User: Which surface does this 70-residue minibinder cover on the glycine cleavage system H protein from Alphaproteobacteria?

Target: MSIVRFNDNHQWVRLDGSEAVVGITDYAQTQLGEIVHVDLPQVGKRVEQAREVAAIESVKVANELLAPLSGEVTGVNTALNDDPAKINGDPMGKGWLFKLRLADAKEFDALLDEEAYKRFVNALGTTNL

Starting binder: PSELERMQARLIRILREVLAKPRASRRRQYGGLKRKYDYLAEQVRREGPRASALARRRMAELAELIRGVA

Co-folded model of the target and the binder:
């Protein structure tokens, strides 16, 4: 069984046991527009939550991606090296970015569930209510 | 440096990386990279006489690199 949670940087994390798969949300890919390049981490890299781990280049902007959780990179989606627009087409599926073996399960428990993330995104569009 | 100059520097790095790839990989990536090139070219054009010497030089370098990726 897997569980999906989110952070306020518009990343999703699917956790199955100790394996976390990371990507960006549909909201994030919409805001970025057409993605033309990604810089993925190296397998074996240890990362700390909130430190730079990857980057996404779109036509109009670029964003550094911060590690959503602390851990070790165990896999990367090499299909994105030649076809980064998979992120636009299927951000929660074929557009996954990298995998982590988690160092601290409490970090995952602190992430937003889907309902909380939806409220967070909705509030961005209605900041003067 | 300006945001335009930073974006140019990133695309220069990316195009150099892509140029080291097999031709089939370059072809798959060309369309999106060309659209980003066109976007940056338009930003330089909109600045007109106000565009910095660095931005103009980088735009010329980008033009050479994007032709190589094609």
């Amino acid at each position: 069984m897997s569980i999906v949670r989110f952070n306020d940087n518009h990343q999703w994390v699917r956790l199955d046991g100790s394996e976390a798969v990371v990507g960006i949300t549909d909201y994030a890919q919409t805001q970025l527009g057409e993605i033309v390049h990604v810089d993925l981490p190296q397998v074996g890299k240890r990362v700390e939550q909130a430190r730079e781990v990857a980057a996404i280049e779109s036509v109009k902007v670029a964003n550094e991606l911060l590690a959503p959780l602390s851990g070790e990179v165990t896999g990367v989606n090499t299909a994105l090296n030649d076809d980064p627009a998979k992120i636009n087409g299927d951000p929660m599926g074929k557009g996954w970015l990298f995998k982590l073996r988690l160092a601290d399960a409490k970090e995952f428990d602190a992430l937003l569930d889907e309902e909380a993330y939806k409220r967070f995104v909705n509030a961005l569009g209605t900041t003067n209510l | 440096p300006s945001e335009l100059e930073r974006m140019q520097a990133r695309l220069i790095r990316i195009l150099r990386e892509v140029l080291a790839k097999p031709r089939a990989s370059r072809r798959r990536q060309y369309g999106g990279l060309k659209r980003k090139y066109d976007y940056l070219a338009e930003q330089v054009r909109r600045e007109g006489p106000r565009a910095s010497a660095l931005a103009r030089r980088r735009m010329a370098e980008l033009a050479e690199l994007i032709r190589g990726v094609a």

Reply: A largely acidic one, including target E34, D39, E57 and D82, with nonpolar spots at V36, V59 and A62. The binder's first helix lies against target H37, D39, E57, K60 and A62, while its second runs from target D82 past V36 to V59 and K60. All structures and binding effects here are computed estimates, untested by experiment.

User: Characterise the effect of the binder changes G32L+K36M.

Reply: Strongly unfavourable: predicted binding suffers, and no reliable pose emerges. Binder K36 forms a salt bridge with target E57 and hydrogen bonds to the backbone of S58 and V59, which methionine cannot replace. Leucine may also crowd the space beside tiny G32, so either change could be responsible.

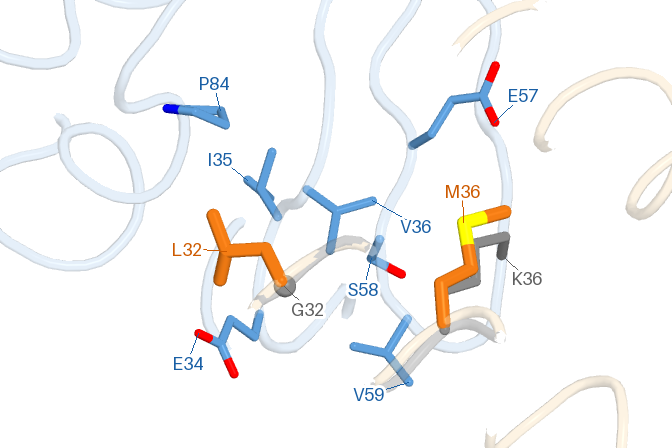
G32L+K36M near target E34, V36, E57 and V59, with old side chains gray, new ones orange and target residues blue. Throughout, dashed lines are the polar contacts of just the one model drawn; the text counts only contacts that most of the models share.

User: Does R10N+Y39K lose or gain affinity?

Reply: It loses predicted affinity. Binder N10 only grazes target E57 and A62, giving up arginine's salt bridge, while K39 keeps target V59 but loses K60. Binder E17 gains a hydrogen bond to target H37, but binder M7, Q29 and R35 each shed a contact.

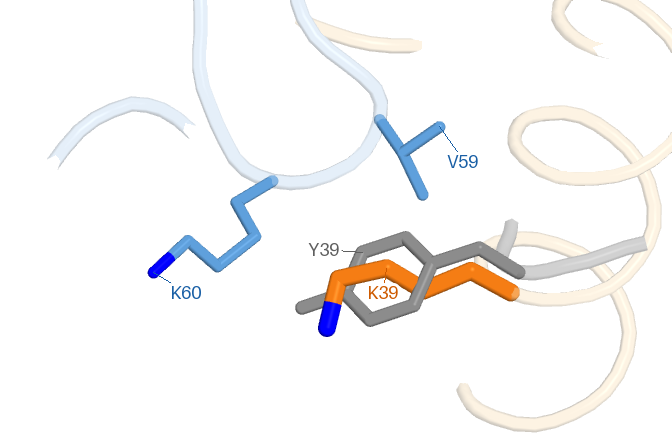
Y39K beside target V59 and K60.

User: Is R10A+G32S an upgrade or a downgrade?

Reply: A large predicted downgrade, with no dependable placement. Alanine cannot pair with target E57, and serine adds bulk where glycine brushes the target. Their effects cannot be separated.

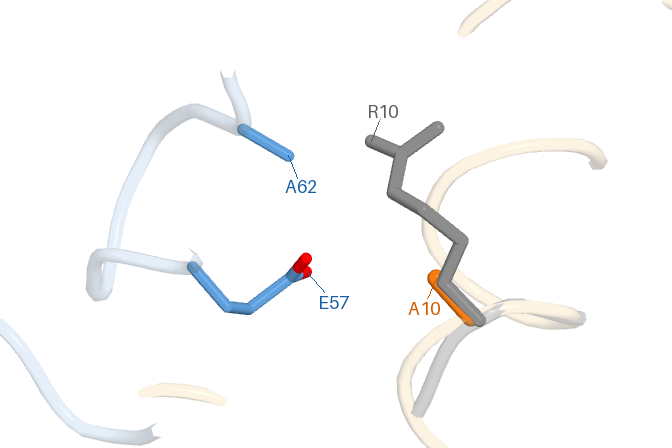
R10A overlaid on the earlier pose, near target E57 and A62.

User: How would you describe the impact of R35V?

Reply: Very negative, the predictions suggest. Valine finds target V59 but abandons the packing and salt bridge with E34. A small nonpolar contact seems a poor substitute for that charge pair.

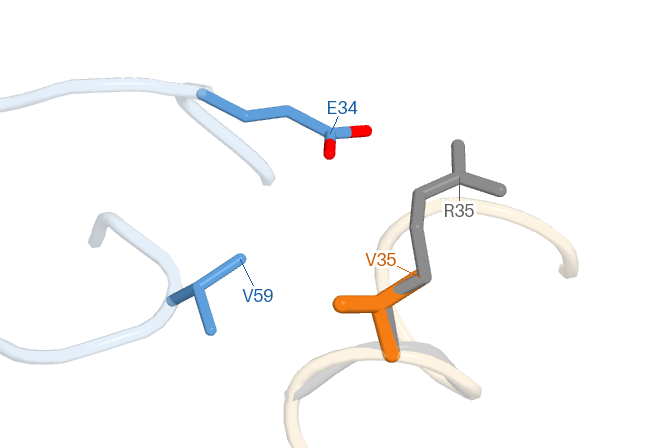
R35V with target E34 and V59.

User: What effect does Y39F have?

Reply: An unfavourable one: modelled binding weakens. Phenylalanine still rests against target V59 and K60. The missing hydroxyl apparently matters, though the contacts do not show why.

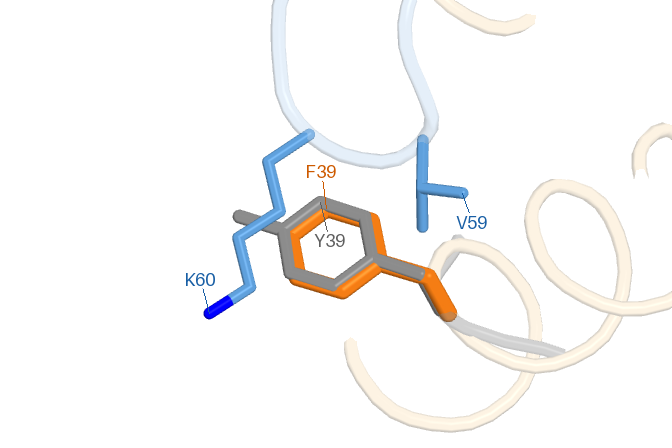
Y39F beside target V59 and K60.

User: Does affinity rise or fall with K36N+Y39D?

Reply: It is predicted to fall sharply, and the binding pose becomes uncertain. Asparagine lacks lysine's reach and charge for target E57, while aspartate replaces a packing ring with negative charge near an acidic surface. Both plausibly hurt.

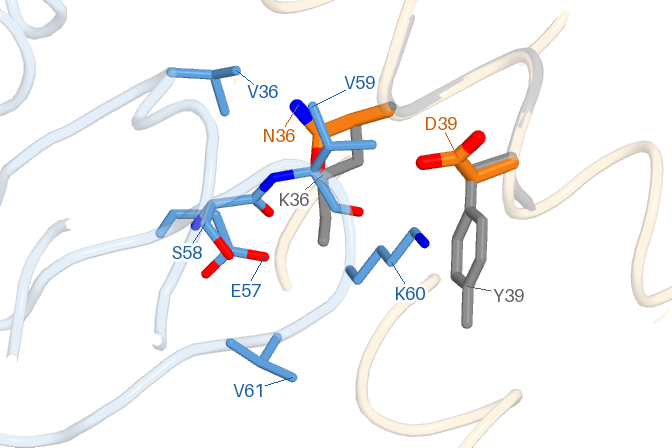
K36N+Y39D overlaid on the earlier pose, near target E57, S58, V59 and K60.

User: Is M7Q a move up or down?

Reply: Up, in predicted binding, so it becomes the current lead. Methionine leans on target K60, whereas glutamine's amide hydrogen bonds to that residue's backbone. This apparently outweighs the loss of packing between binder R10 and target E57.

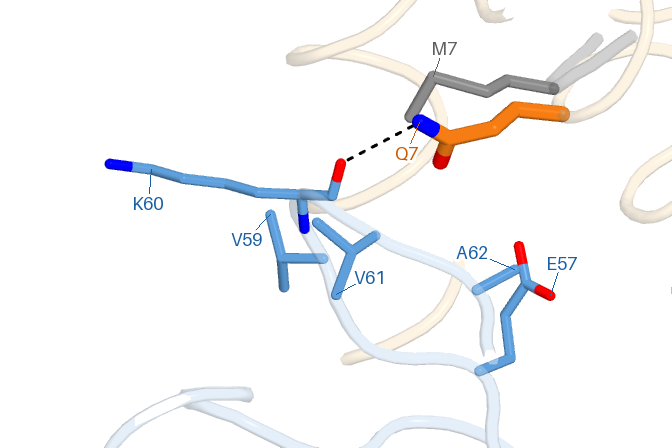
M7Q near target V59, K60 and V61.

User: What is the impact of Q7N+G31P on that lead?

Reply: Positive, by prediction, and both changes carry forward. The shorter amide keeps the bond to the target K60 backbone, and binder R10 again packs against target E57. Position 31 has no lasting target contact before or after. Proline might act through binder shape, but neither change can be credited alone.

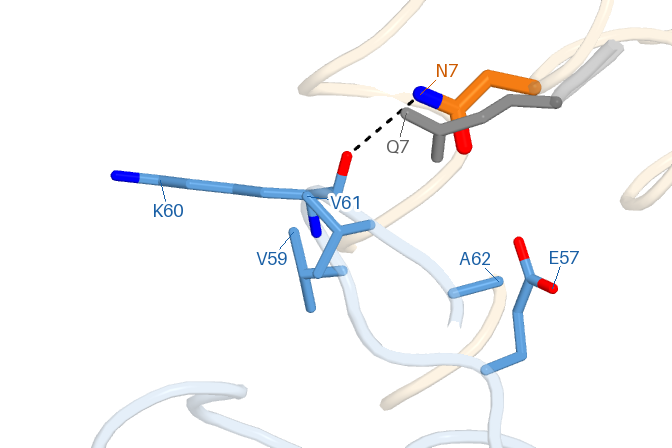
Q7N near target E57, K60 and A62.

User: Characterise the effect of I14L.

Reply: Strongly unfavourable for computed binding. Isoleucine touches target H37 and E57, but leucine retains only H37, and binder R13 loses its salt bridge to target D39. The two side chains are equal in size, so shape seems important.

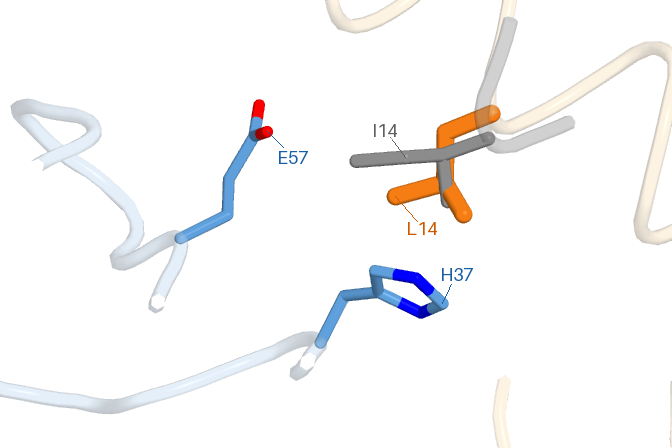
I14L with target H37 and E57.

User: Does I14V lose or gain affinity?

Reply: It is expected to lose a great deal. Valine keeps isoleucine's branching but is one carbon smaller, and it too holds target H37 while missing E57. Spanning both probably takes isoleucine's length and shape together.

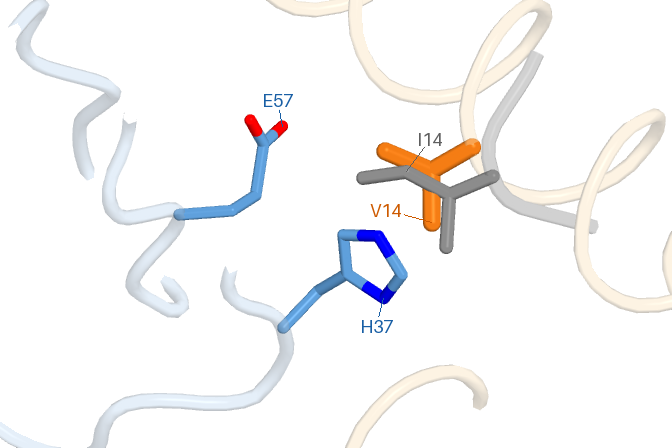
I14V with target H37 and E57.

User: Is R13K+S25P an upgrade or a downgrade?

Reply: A steep modelled downgrade, without a trustworthy pose. Lysine stays positive but may not reproduce arginine's pairing with target D39. Proline removes the hydroxyl and backbone NH available to serine, which hydrogen bonds to target D82.

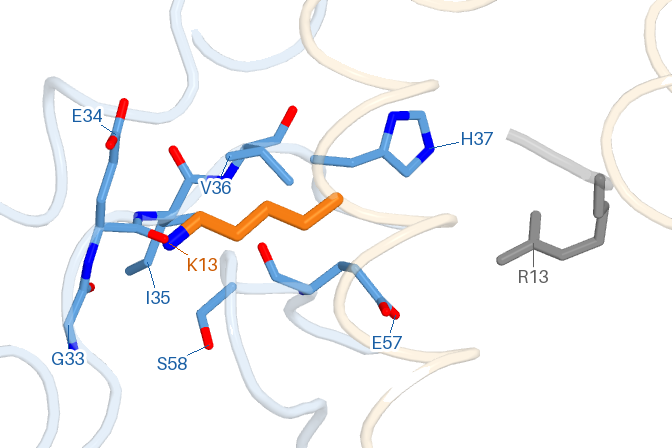
R13K overlaid on the earlier pose, with target E34, V36, H37 and E57.

User: How would you describe the impact of R10N+K21R?

Reply: Very negative, as computed. Binder N10 again gives up the salt bridge to target E57. Binder R21 keeps the hydrogen bond to the target N81 backbone but loses the bridge to D82. Breaking two charge pairs may explain the size of the drop.

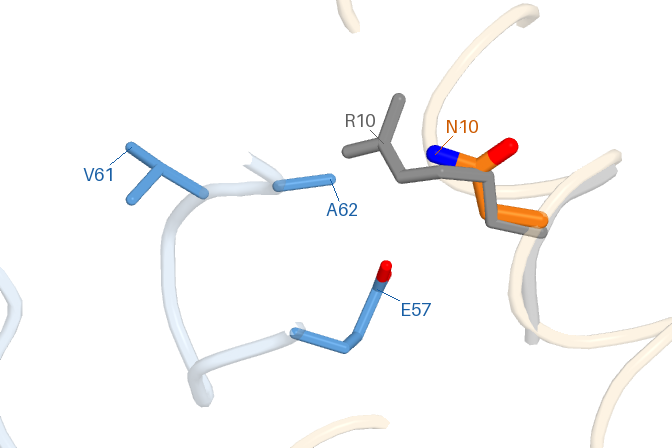
R10N near target E57, V61 and A62.

User: What does R13N do to binding?

Reply: Predicted binding suffers badly. Short, neutral asparagine loses the salt bridge to target D39 and finds no stable partner, while binder N7 loses its bond to target K60. This single change suggests that arginine's reach and charge matter here.

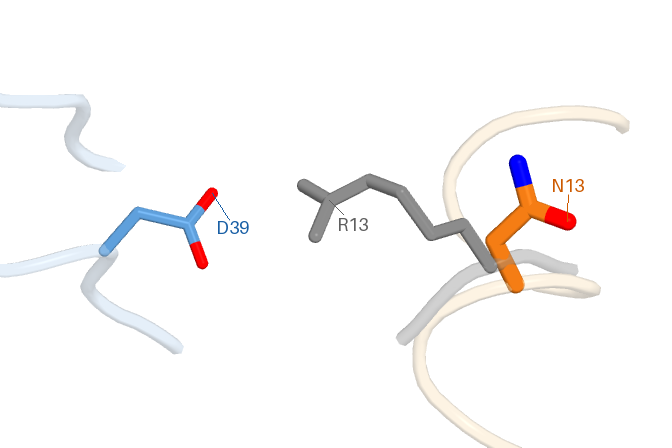
R13N with target D39.

User: Does R10W+R35V gain or lose affinity?

Reply: It loses heavily in the prediction, which cannot place the binder reliably. The arginines that pair with target E57 and E34 both disappear. R35V is already costly alone in an earlier step, so tryptophan's share is unclear.

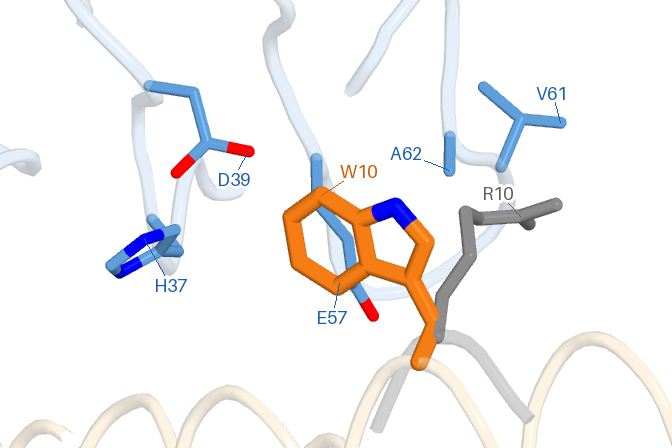
R10W near target H37, D39, E57 and A62.

User: Is I14F+K36L a move up or down?

Reply: Far down in expected binding, with no convincing bound arrangement. Leucine cannot make lysine's polar contacts with target E57, S58 and V59, and phenylalanine may be too bulky beside target H37.

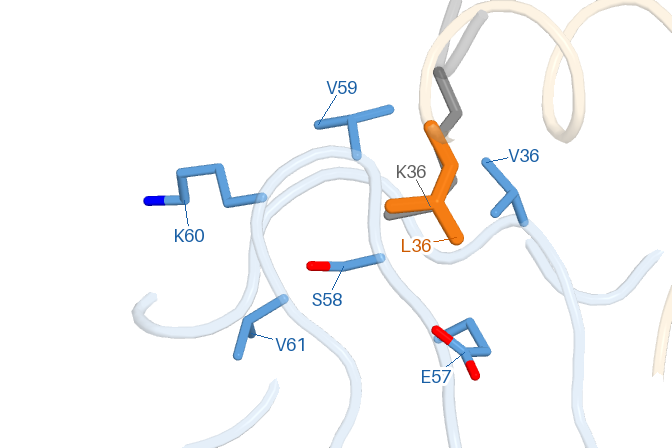
K36L near target V36, E57, S58 and V59.

User: What impact does Y39M have?

Reply: A negative one, by prediction. Methionine still lies against target V59 and K60, but binder N7 loses its hydrogen bond to the K60 backbone. Tyrosine may support this corner of the interface better than a flexible chain does.

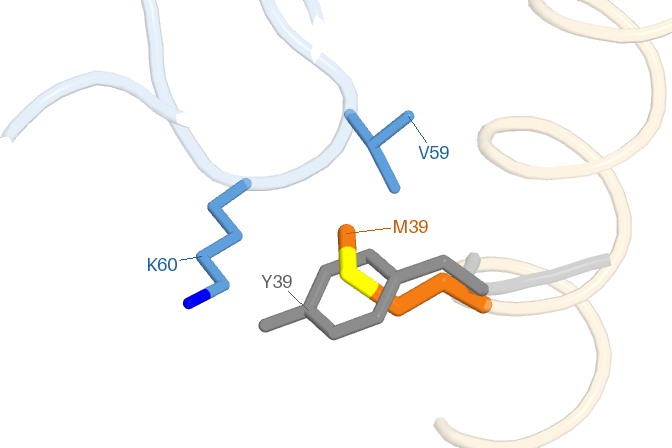
Y39M beside target V59 and K60.

User: Characterise the effect of R27Q+Q29L.

Reply: Favourable: predicted binding improves, making this the current lead. Binder L29 gives up glutamine's hydrogen bond to the target N81 backbone, keeps contact with D82 and adds P84, whose nonpolar ring suits leucine. Binder R28 also gains packing against target D83. Position 27 makes no persistent target contact either way, though an indirect contribution remains possible.

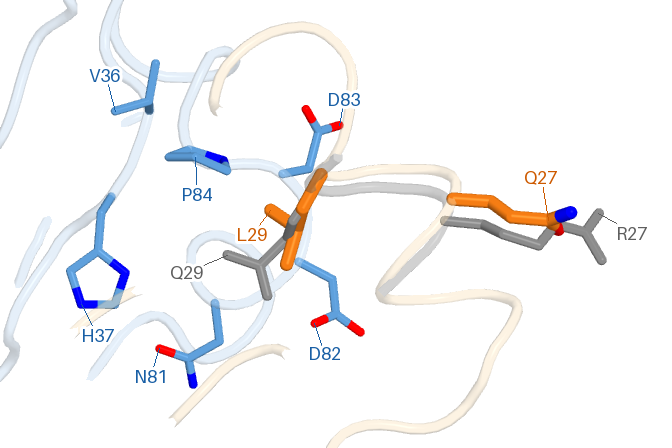
R27Q+Q29L near target N81, D82, D83 and P84.

User: Which design comes out best overall?

Reply: The one carrying M7N+R27Q+Q29L+G31P, which is predicted to bind far better than the start.

Final binder: PSELERNQARLIRILREVLAKPRASRQRLYPGLKRKYDYLAEQVRREGPRASALARRRMAELAELIRGVA

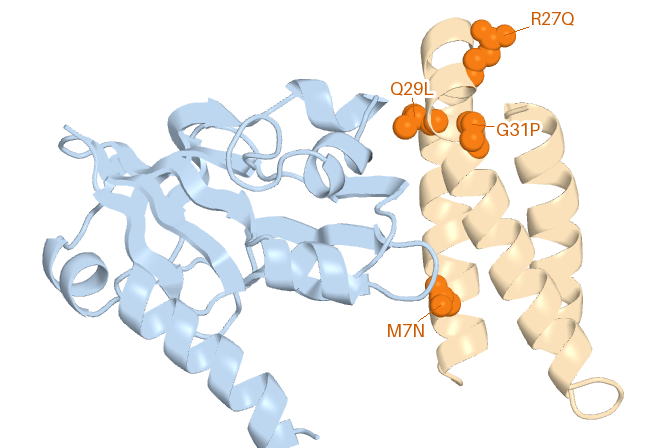
The final complex, with the target pale blue, the binder pale orange and side chains that differ from the start as orange spheres.

User: What does this target want from a binder?

Reply: The predictions favor long, positive side chains facing its acids: binder R10 and K36 at target E57, R13 at target D39, R35 at target E34, and K21 at target D82. Single changes support R13 and R35, while the evidence for the others comes from paired changes.

For packing, they favor isoleucine at binder position 14 against target H37 and E57, and tyrosine at 39 against target V59 and K60. They also favor an amide at binder position 7 to bond with the target K60 backbone, and probably leucine at 29 beside target P84.

They argue against removing those positive charges or trusting conservative swaps, since I14L, I14V and Y39F all weaken modelled binding. Enlarging binder G32 or putting proline at 25 also looks risky, though neither is tried alone.